# Nanobody variants against a GNAT family acetyltransferase

The target was a GNAT family acetyltransferase from Cystobacterineae.

Target sequence: MPSLRPVHPTDDAFLFKLYASTRQDLAHLGLAEPQKELLLRMQWKAQWQSYSSRYPGSAPQLVLVNGQPVGRLWVARVPGELRVMDISLLPEHRGAGLGTGLLRALQQEATAAGTPVRLSVAHDNPARRLYERLGFTRREGGTALAEPFLLLEWTPPAAPTAASSPAPRPPSE

Starting nanobody, numbered sequentially along the chain: QLQLVESGGGLVQAGGSMRLSCAASRNIDYLEVGWHRQAPGKQRELVAKILLTATKYADSVKGRFTISRDNTKNTVYLQMNSLKVEDTAVYYCAAWDFGGGEFYWGQGTQVTVSS

Co-folded model of the target and the binder:
Amino acid sequence: MPSLRPVHPTDDAFLFKLYASTRQDLAHLGLAEPQKELLLRMQWKAQWQSYSSRYPGSAPQLVLVNGQPVGRLWVARVPGELRVMDISLLPEHRGAGLGTGLLRALQQEATAAGTPVRLSVAHDNPARRLYERLGFTRREGGTALAEPFLLLEWTPPAAPTAASSPAPRPPSE
Amino acid sequence: QLQLVESGGGLVQAGGSMRLSCAASRNIDYLEVGWHRQAPGKQRELVAKILLTATKYADSVKGRFTISRDNTKNTVYLQMNSLKVEDTAVYYCAAWDFGGGEFYWGQGTQVTVSS
């Protein structure tokens, strides 16, 4: 399992590198490198401000493997939902089950709390297939087709009751 | 919060020209800003978008429409030339905050192209 710790101010360089790694779309715009870096820094600061103001009681966590920063997990735990605002990993740590493990841990937490897990994902983001495989479904009331994001939700399964359980085998067998 | 206000719509003859303006309530220099349109009974569709100097257009308007920005006025323009009846729609300005995943809409301006 990866480990998690709170983000500290000394993590800024890593967090910017992580953010930039999610913005491959900028590579095709023909921007000069100083212009691209300025754009990235402004958008990264805007994201931080947006997440902080949307859920003021939440705080991001750094994802660590063998003591090394590899990602960020930002979850808001509010009445009625567990909201994943960001789950991101450096490219070299994607596709190795880390994202799945983080999501399953959140699903376990949500099950214990009796709340859904919710997130937004770009319509064409490949991670959508992972979320669907883990049982996330499109939430009704999402944005119109002109919007680039889908709202996805995972609801804990109902606990089995004694009436719904298979009969136990007799102990003399 | 970001407020977007469109202006410049109205009635125009086919073959004519019109410029739409989208004024933002704050600096939008590093946001993706675009124009979308919705004809009666149709889904809203992207028309053009701009991020810094990079632009993208729907195939149906390429060569006829030009998106531009004036950063000193926090304003984005859509110059529409060689207008066709099928360009009739409500045109909405939108801005996308890649960092926060939020999409901001204006209230829309009607463009009507008569034959």
């Amino acid at each position: 399992m990866p480990s998690l710790r709170p983000v500290h101010p000394t993590d800024d360089a890593f967090l910017f590198k992580l953010y930039a790694s999610t913005r491959q779309d900028l590579a095709h715009l023909g921007l000069a490198e100083p212009q691209k870096e300025l754009l990235l820094r402004m958008q990264w600061k805007a994201q931080w401000q947006s997440y902080s103001s949307r859920y003021p009681g939440s705080a991001p966590q750094l994802v660590l493997v063998n003591g090394q920063p590899v990602g960020r997990l930002w979850v808001a735990r509010v009445p009625g939902e567990l909201r994943v605002m960001d789950i991101s990993l450096l490219p070299e740590h994607r596709g190795a089950g880390l994202g799945t493990g983080l999501l399953r841990a959140l699903q376990q937490e949500a099950t214990a709390a009796g709340t859904p897990v919710r997130l937004s994902v770009a319509h064409d983001n490949p991670a959508r297939r992972l979320y669907e495989r883990l049982g996330f479904t499109r939430r009704e009331g999402g944005t119109a087709l002109a919007e680039p994001f889908l709202l996805l939700e995972w609801t804990p399964p109902a606990a089995p009751t004694a009436a719904s359980s298979p009969a136990p085998r007799p102990p003399s067998e | 919060q970001l407020q977007l206000v469109e202006s410049g719509g109205g009635l125009v003859q086919a073959g004519g020209s019109m410029r739409l303006s989208c004024a933002a309530s704050r600096n939008i220099d590093y946001l993706e800003v675009g124009w979308h349109r919705q004809a009666p009974g149709k889904q809203r569709e992207l028309v053009a978008k701009i991020l810094l100097t990079a632009t993208k257009y729907a195939d149906s308007v390429k060569g006829r429409f030009t998106i531009s920005r004036d950063n000193t006025k926090n304003t984005v323009y859509l110059q529409m030339n060689s207008l066709k009846v099928e360009d009739t729609a409500v045109y909405y300005c939108a801005a996308w905050d890649f960092g926060g995943g939020e999409f901001y809409w204006g209230q829309g301006t009607q463009v009507t192209v008569s034959s």

All structures and binding outcomes here were computed, not measured.

## 1. Thr53→Ala

Thr53, in the binder's CDR2, only grazed target Leu31 and Gln35. For Thr53→Ala, predicted binding stayed about level, and the starting design was kept. Alanine made no consistent contact with the target, so the threonine had probably contributed little in this design.

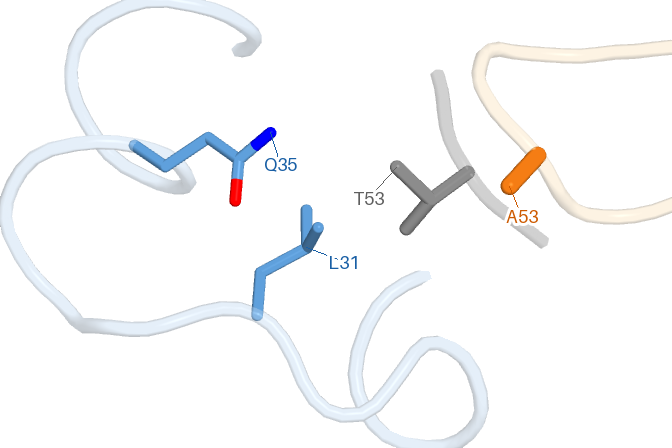
Thr53→Ala, with the old side chain in gray, the new one in orange, and target Leu31 and Gln35 in blue. In every panel, a dashed line is a polar contact in that particular model; the description keeps to bonds found in a majority of the models.

## 2. Gly100→Ile

Gly100, in CDR3, made a backbone hydrogen bond to target Arg54. When Gly100→Ile was tried, modelled binding rose, and this variant became the best design so far.

Isoleucine traded that bond for packing against target Gln47, Ser50 and Tyr51, while binder Arg44 lost its contact with target Ala146. Covering this helical surface with a nonpolar side chain likely outweighed both losses.

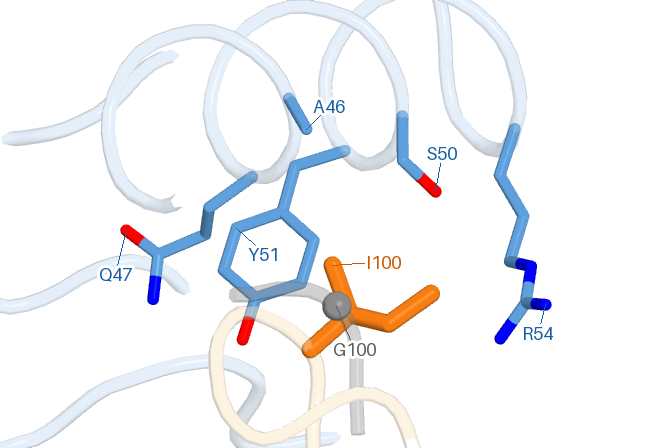
Gly100→Ile beside target Gln47, Ser50, Tyr51 and Arg54.

## 3. Gly101→Lys

Gly101, also in CDR3, made only faint contact with target Phe149. The Gly101→Lys variant was predicted to bind far more tightly than the best design so far, and the substitution was carried forward with Ile100.

Lysine lay against target Ser120 and Phe149 and hydrogen-bonded to the Ser120 backbone. Its reach probably suited this spot, with the long hydrocarbon stem providing packing and the amine a hydrogen bond donor.

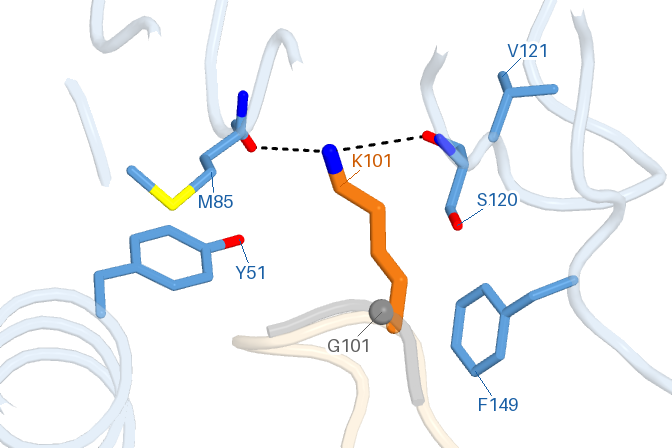
Gly101→Lys among target Tyr51, Met85, Ser120 and Phe149.

## 4. Gly99→Tyr + Phe103→Leu

In CDR3, Gly99 made backbone hydrogen bonds to target Gln47 and Tyr51, and Phe103 rested on target Glu147 and Pro148. With Gly99→Tyr + Phe103→Leu, the modelled binder held the target far less firmly, and neither substitution was kept.

Tyr99 retained both bonds and pressed against target Gln43, Ala46 and Gln47, while Leu103 reached only Pro148. Crowding at the helix or reduced packing on the loop could have been responsible, but the pair did not separate them.

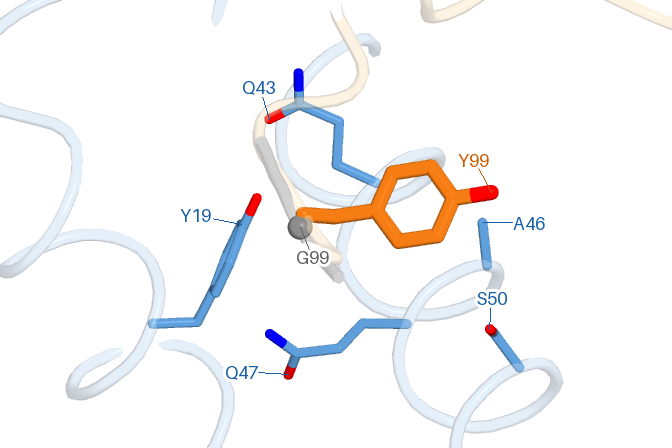
Gly99→Tyr near target Gln43, Ala46 and Gln47.

## 5. Glu102→Met

Glu102 of CDR3 formed a salt bridge with target Arg54. Glu102→Met at this site disfavored predicted binding and was set aside.

Methionine merely brushed target Phe149. Binder Gly99 also lost its bond to target Tyr51, although binder Trp105 gained contact with target Ala146. Removing the charge pair was the likeliest cost.

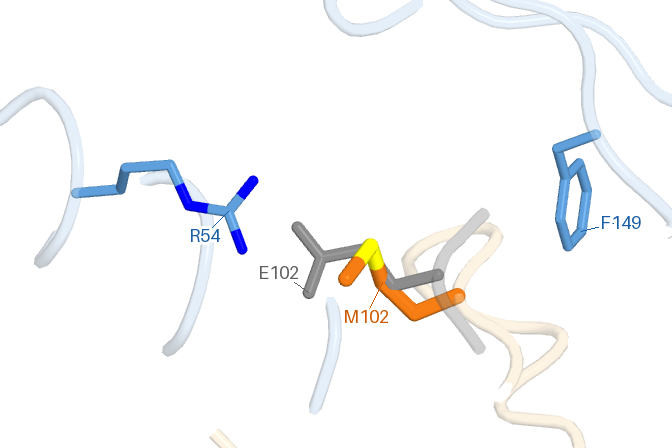
Glu102→Met with target Arg54 and Phe149.

## 6. Phe98→Pro

Phe98 of CDR3 lay against target Arg23 and Phe149. Introduced into the best design so far, Phe98→Pro produced a loss in computed binding and was not kept.

Proline touched only Arg23, and binder Lys101 no longer packed against target Ser120. The small ring apparently could not span both partners, and its rigid backbone may have shifted the loop.

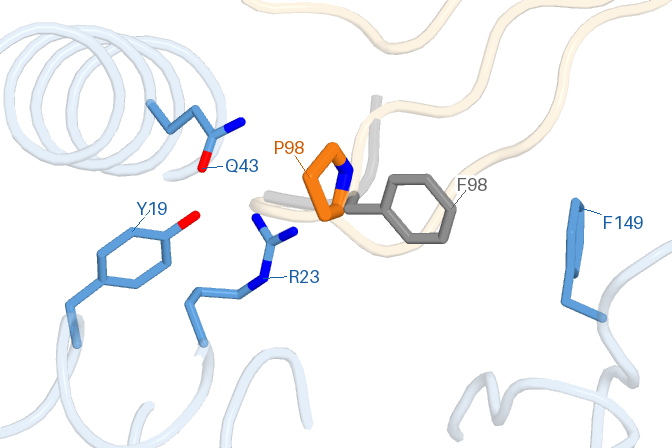
Phe98→Pro near target Tyr19, Arg23 and Phe149.

## 7. Tyr30→Phe + Phe103→Tyr

Tyr30, in CDR1, contacted target Met42, Gln43 and Ala46, with a backbone hydrogen bond to Gln43. Binder Phe103 sat on target Glu147 and Pro148. For Tyr30→Phe + Phe103→Tyr, predicted binding moved downward, and the pair was dropped.

Phe30 kept the backbone bond, but its packing shifted to target Leu38, Leu39 and Met42. Tyr103 kept both contacts and added a hydrogen bond to target Glu147. Either substitution could have caused the decline, with the shifted ring at position 30 a plausible source.

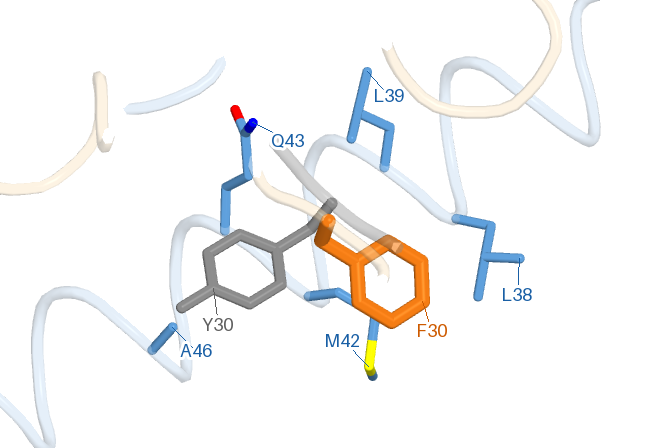
Tyr30→Phe along target Leu38, Leu39, Met42, Gln43 and Ala46.

## 8. Phe98→Asp + Gly99→Ile

Binder Phe98 touched target Arg23 and Phe149, and Gly99 made backbone bonds to target Gln47 and Tyr51. When Phe98→Asp + Gly99→Ile was tried, modelled binding held about steady, and the best design so far was unchanged.

Asp98 formed a salt bridge with Arg23 and still touched Phe149, but sat near the like charge of target Asp25. Ile99 kept both bonds and added packing against target Gln43 and Gln47. The gains may have been offset by repulsion and the missing aromatic ring.

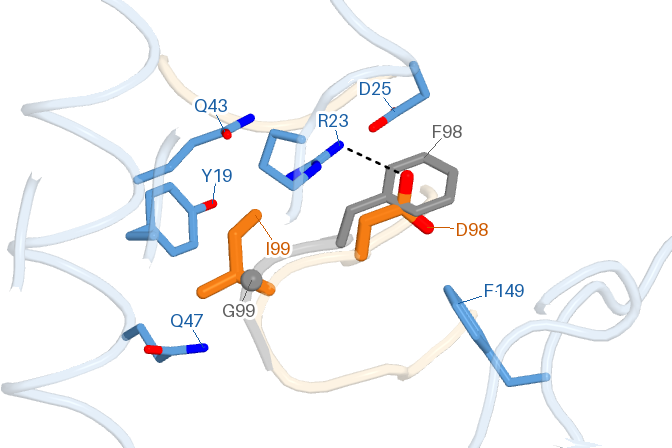
Phe98→Asp + Gly99→Ile with target Arg23, Asp25, Gln43, Gln47 and Phe149.

## 9. Ala54→Ile + Gly99→Leu

Ala54, in CDR2, sat against target Leu29 and Leu31, while Gly99 had its backbone bonds to target Gln47 and Tyr51. The Ala54→Ile + Gly99→Leu variant was predicted to bind far less tightly than the best design so far and was discarded.

Ile54 touched the same leucines, and Leu99 kept both bonds while meeting target Tyr19, Gln43 and Gln47. Binder Leu52 lost target Gln35, and binder Trp105 gained target Ala146. Isoleucine had been tolerated at position 99 in variant 8, so size alone did not explain the loss. Side-chain shape or the accompanying substitutions may have mattered.

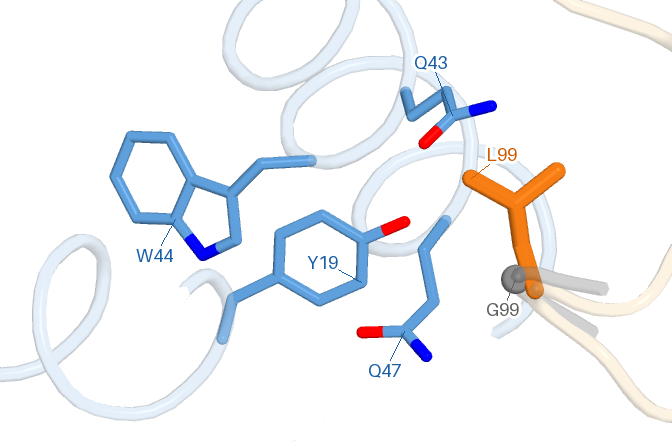
Gly99→Leu near target Tyr19, Gln43, Trp44 and Gln47.

## 10. Ala54→Trp

The methyl group of binder Ala54 touched target Leu29 and Leu31. With Ala54→Trp, the modelled binder held the target about as firmly, and alanine was retained.

Tryptophan contacted both leucines and hydrogen-bonded to the Leu29 backbone. However, binder Leu51 lost target Leu29 and binder Leu52 lost target Leu31, so the large ring seemed to take over its neighbors' packing without adding to it.

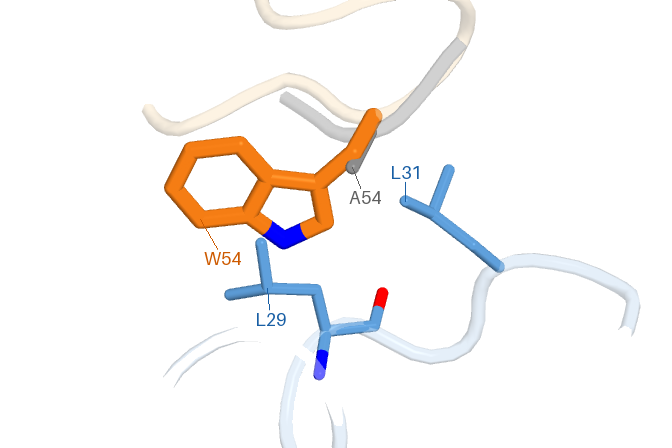
Ala54→Trp beside target Leu29 and Leu31.

## 11. Glu102→Leu

Binder Glu102 paired its negative charge with target Arg54. Glu102→Leu within CDR3 strongly disfavored predicted binding and was rejected. Leucine found no lasting contact with the target. Both nonpolar replacements had now fared worse than glutamate, which pointed to the salt bridge as the useful feature.

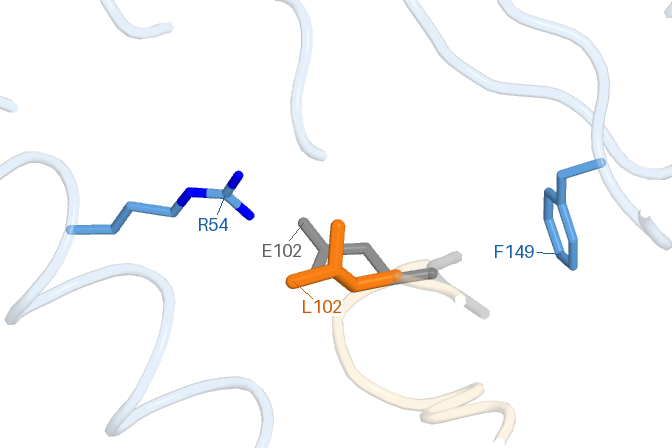
Glu102→Leu with target Arg54 and Phe149.

## 12. Thr53→Ser + Trp96→Phe

In the best design so far, Thr53 hydrogen-bonded to target Gln35, and Trp96 of CDR3 leaned on target Pro148 and Phe149. Introducing Thr53→Ser + Trp96→Phe produced a large loss in computed binding, and neither was kept.

Serine preserved the hydrogen bond, but Phe96 had no stable target contact, and binder Lys101 lost its packing against target Ser120. The smaller ring was the likelier cause, though it was not tested alone.

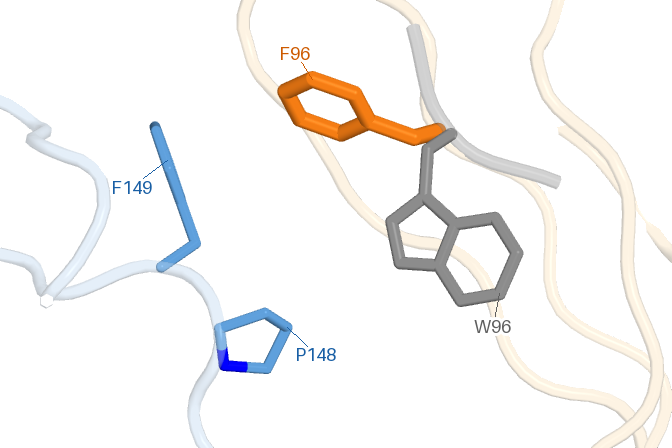
Trp96→Phe near target Pro148 and Phe149.

## 13. Tyr30→Phe

Binder Tyr30 lay across target Met42, Gln43 and Ala46, with a backbone bond to Gln43. For Tyr30→Phe alone, the predicted direction of binding was downward, so tyrosine stayed.

As in variant 7, the backbone bond survived and the ring settled on target Leu38, Leu39 and Met42. This substitution was therefore unfavorable by itself. The hydroxyl may have helped position the ring, although it showed no hydrogen bond to the target.

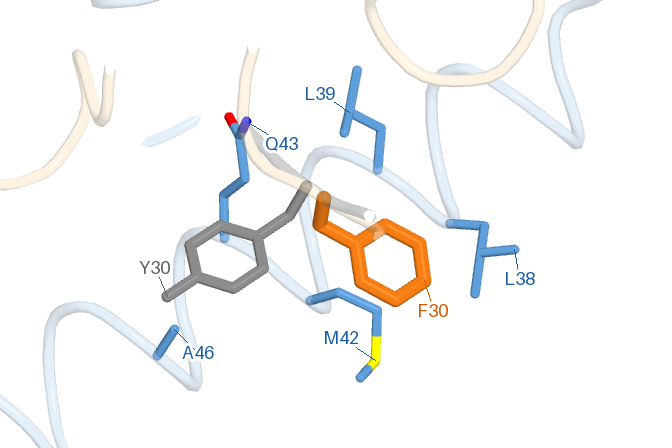
Tyr30→Phe beside target Leu38, Leu39, Met42, Gln43 and Ala46.

## 14. Phe98→Tyr + Gly99→Ala

Binder Phe98 contacted target Arg23 and Phe149, and Gly99 made backbone bonds to target Gln47 and Tyr51. When Phe98→Tyr + Gly99→Ala was tried, modelled binding rose, and both substitutions were carried forward.

Tyr98 kept the same partners. Ala99 added packing against target Gln43 and Gln47 and kept the bond to Gln47, though not the one to Tyr51. A methyl group may have filled a small gap while the neighboring ring stayed in place, but neither substitution could be credited alone.

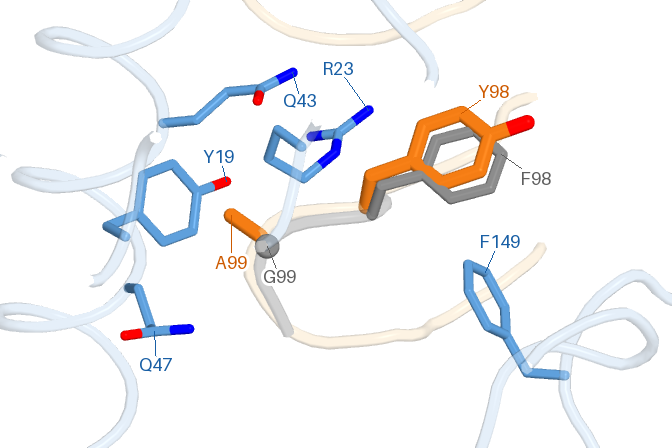
Phe98→Tyr + Gly99→Ala with target Arg23, Gln43, Gln47 and Phe149.

## 15. Leu51→Phe

Leu51, in CDR2, nestled against target Leu29 and Leu39. The Leu51→Phe variant was predicted to bind far less tightly than the best design so far and was not kept.

Phenylalanine touched target Leu26 and Leu29, and binder Leu52 shifted from target Gln35 to Leu39. The hydrogen bonds from binder Tyr30 to target Gln43 and from binder Thr53 to target Gln35 both disappeared. The bulkier ring probably displaced CDR1 and CDR2 from their seats.

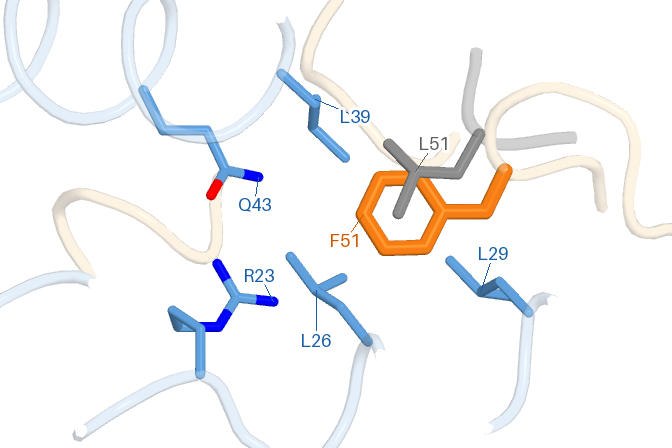
Leu51→Phe among target Leu26, Leu29, Leu39 and Gln43.

## Final design and target preferences

The overall best was variant 14, carrying Phe98→Tyr + Gly99→Ala + Gly100→Ile + Gly101→Lys. It had a confidently modelled interface and was predicted to bind far better than the start.

Final sequence: QLQLVESGGGLVQAGGSMRLSCAASRNIDYLEVGWHRQAPGKQRELVAKILLTATKYADSVKGRFTISRDNTKNTVYLQMNSLKVEDTAVYYCAAWDYAIKEFYWGQGTQVTVSS

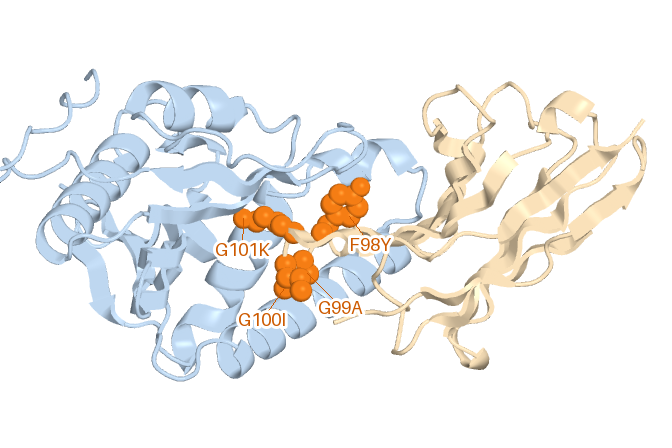
The final complex, with the target in pale blue, the binder in pale orange and the side chains that differ from the start as orange spheres.

The predictions favored a CDR3 with nonpolar Ile100 against target Gln47 and Tyr51, a long hydrogen bond donor, Lys101, reaching target Ser120 and Phe149, and acidic Glu102 opposite target Arg54. Paired substitutions gave less certain support for aromatic rings at binder positions 96, 98 and 103 and a small alanine at 99. Outside CDR3, the predictions favored Tyr30 on the helix around target Gln43 and Leu51 against target Leu29 and Leu39, while binder positions 53 and 54 each tolerated a single substitution.

They disfavored nonpolar residues at binder position 102, proline at 98, and phenylalanine at 30 or 51. Pairs that shrank Trp96 or put tyrosine or leucine at 99 also fared poorly.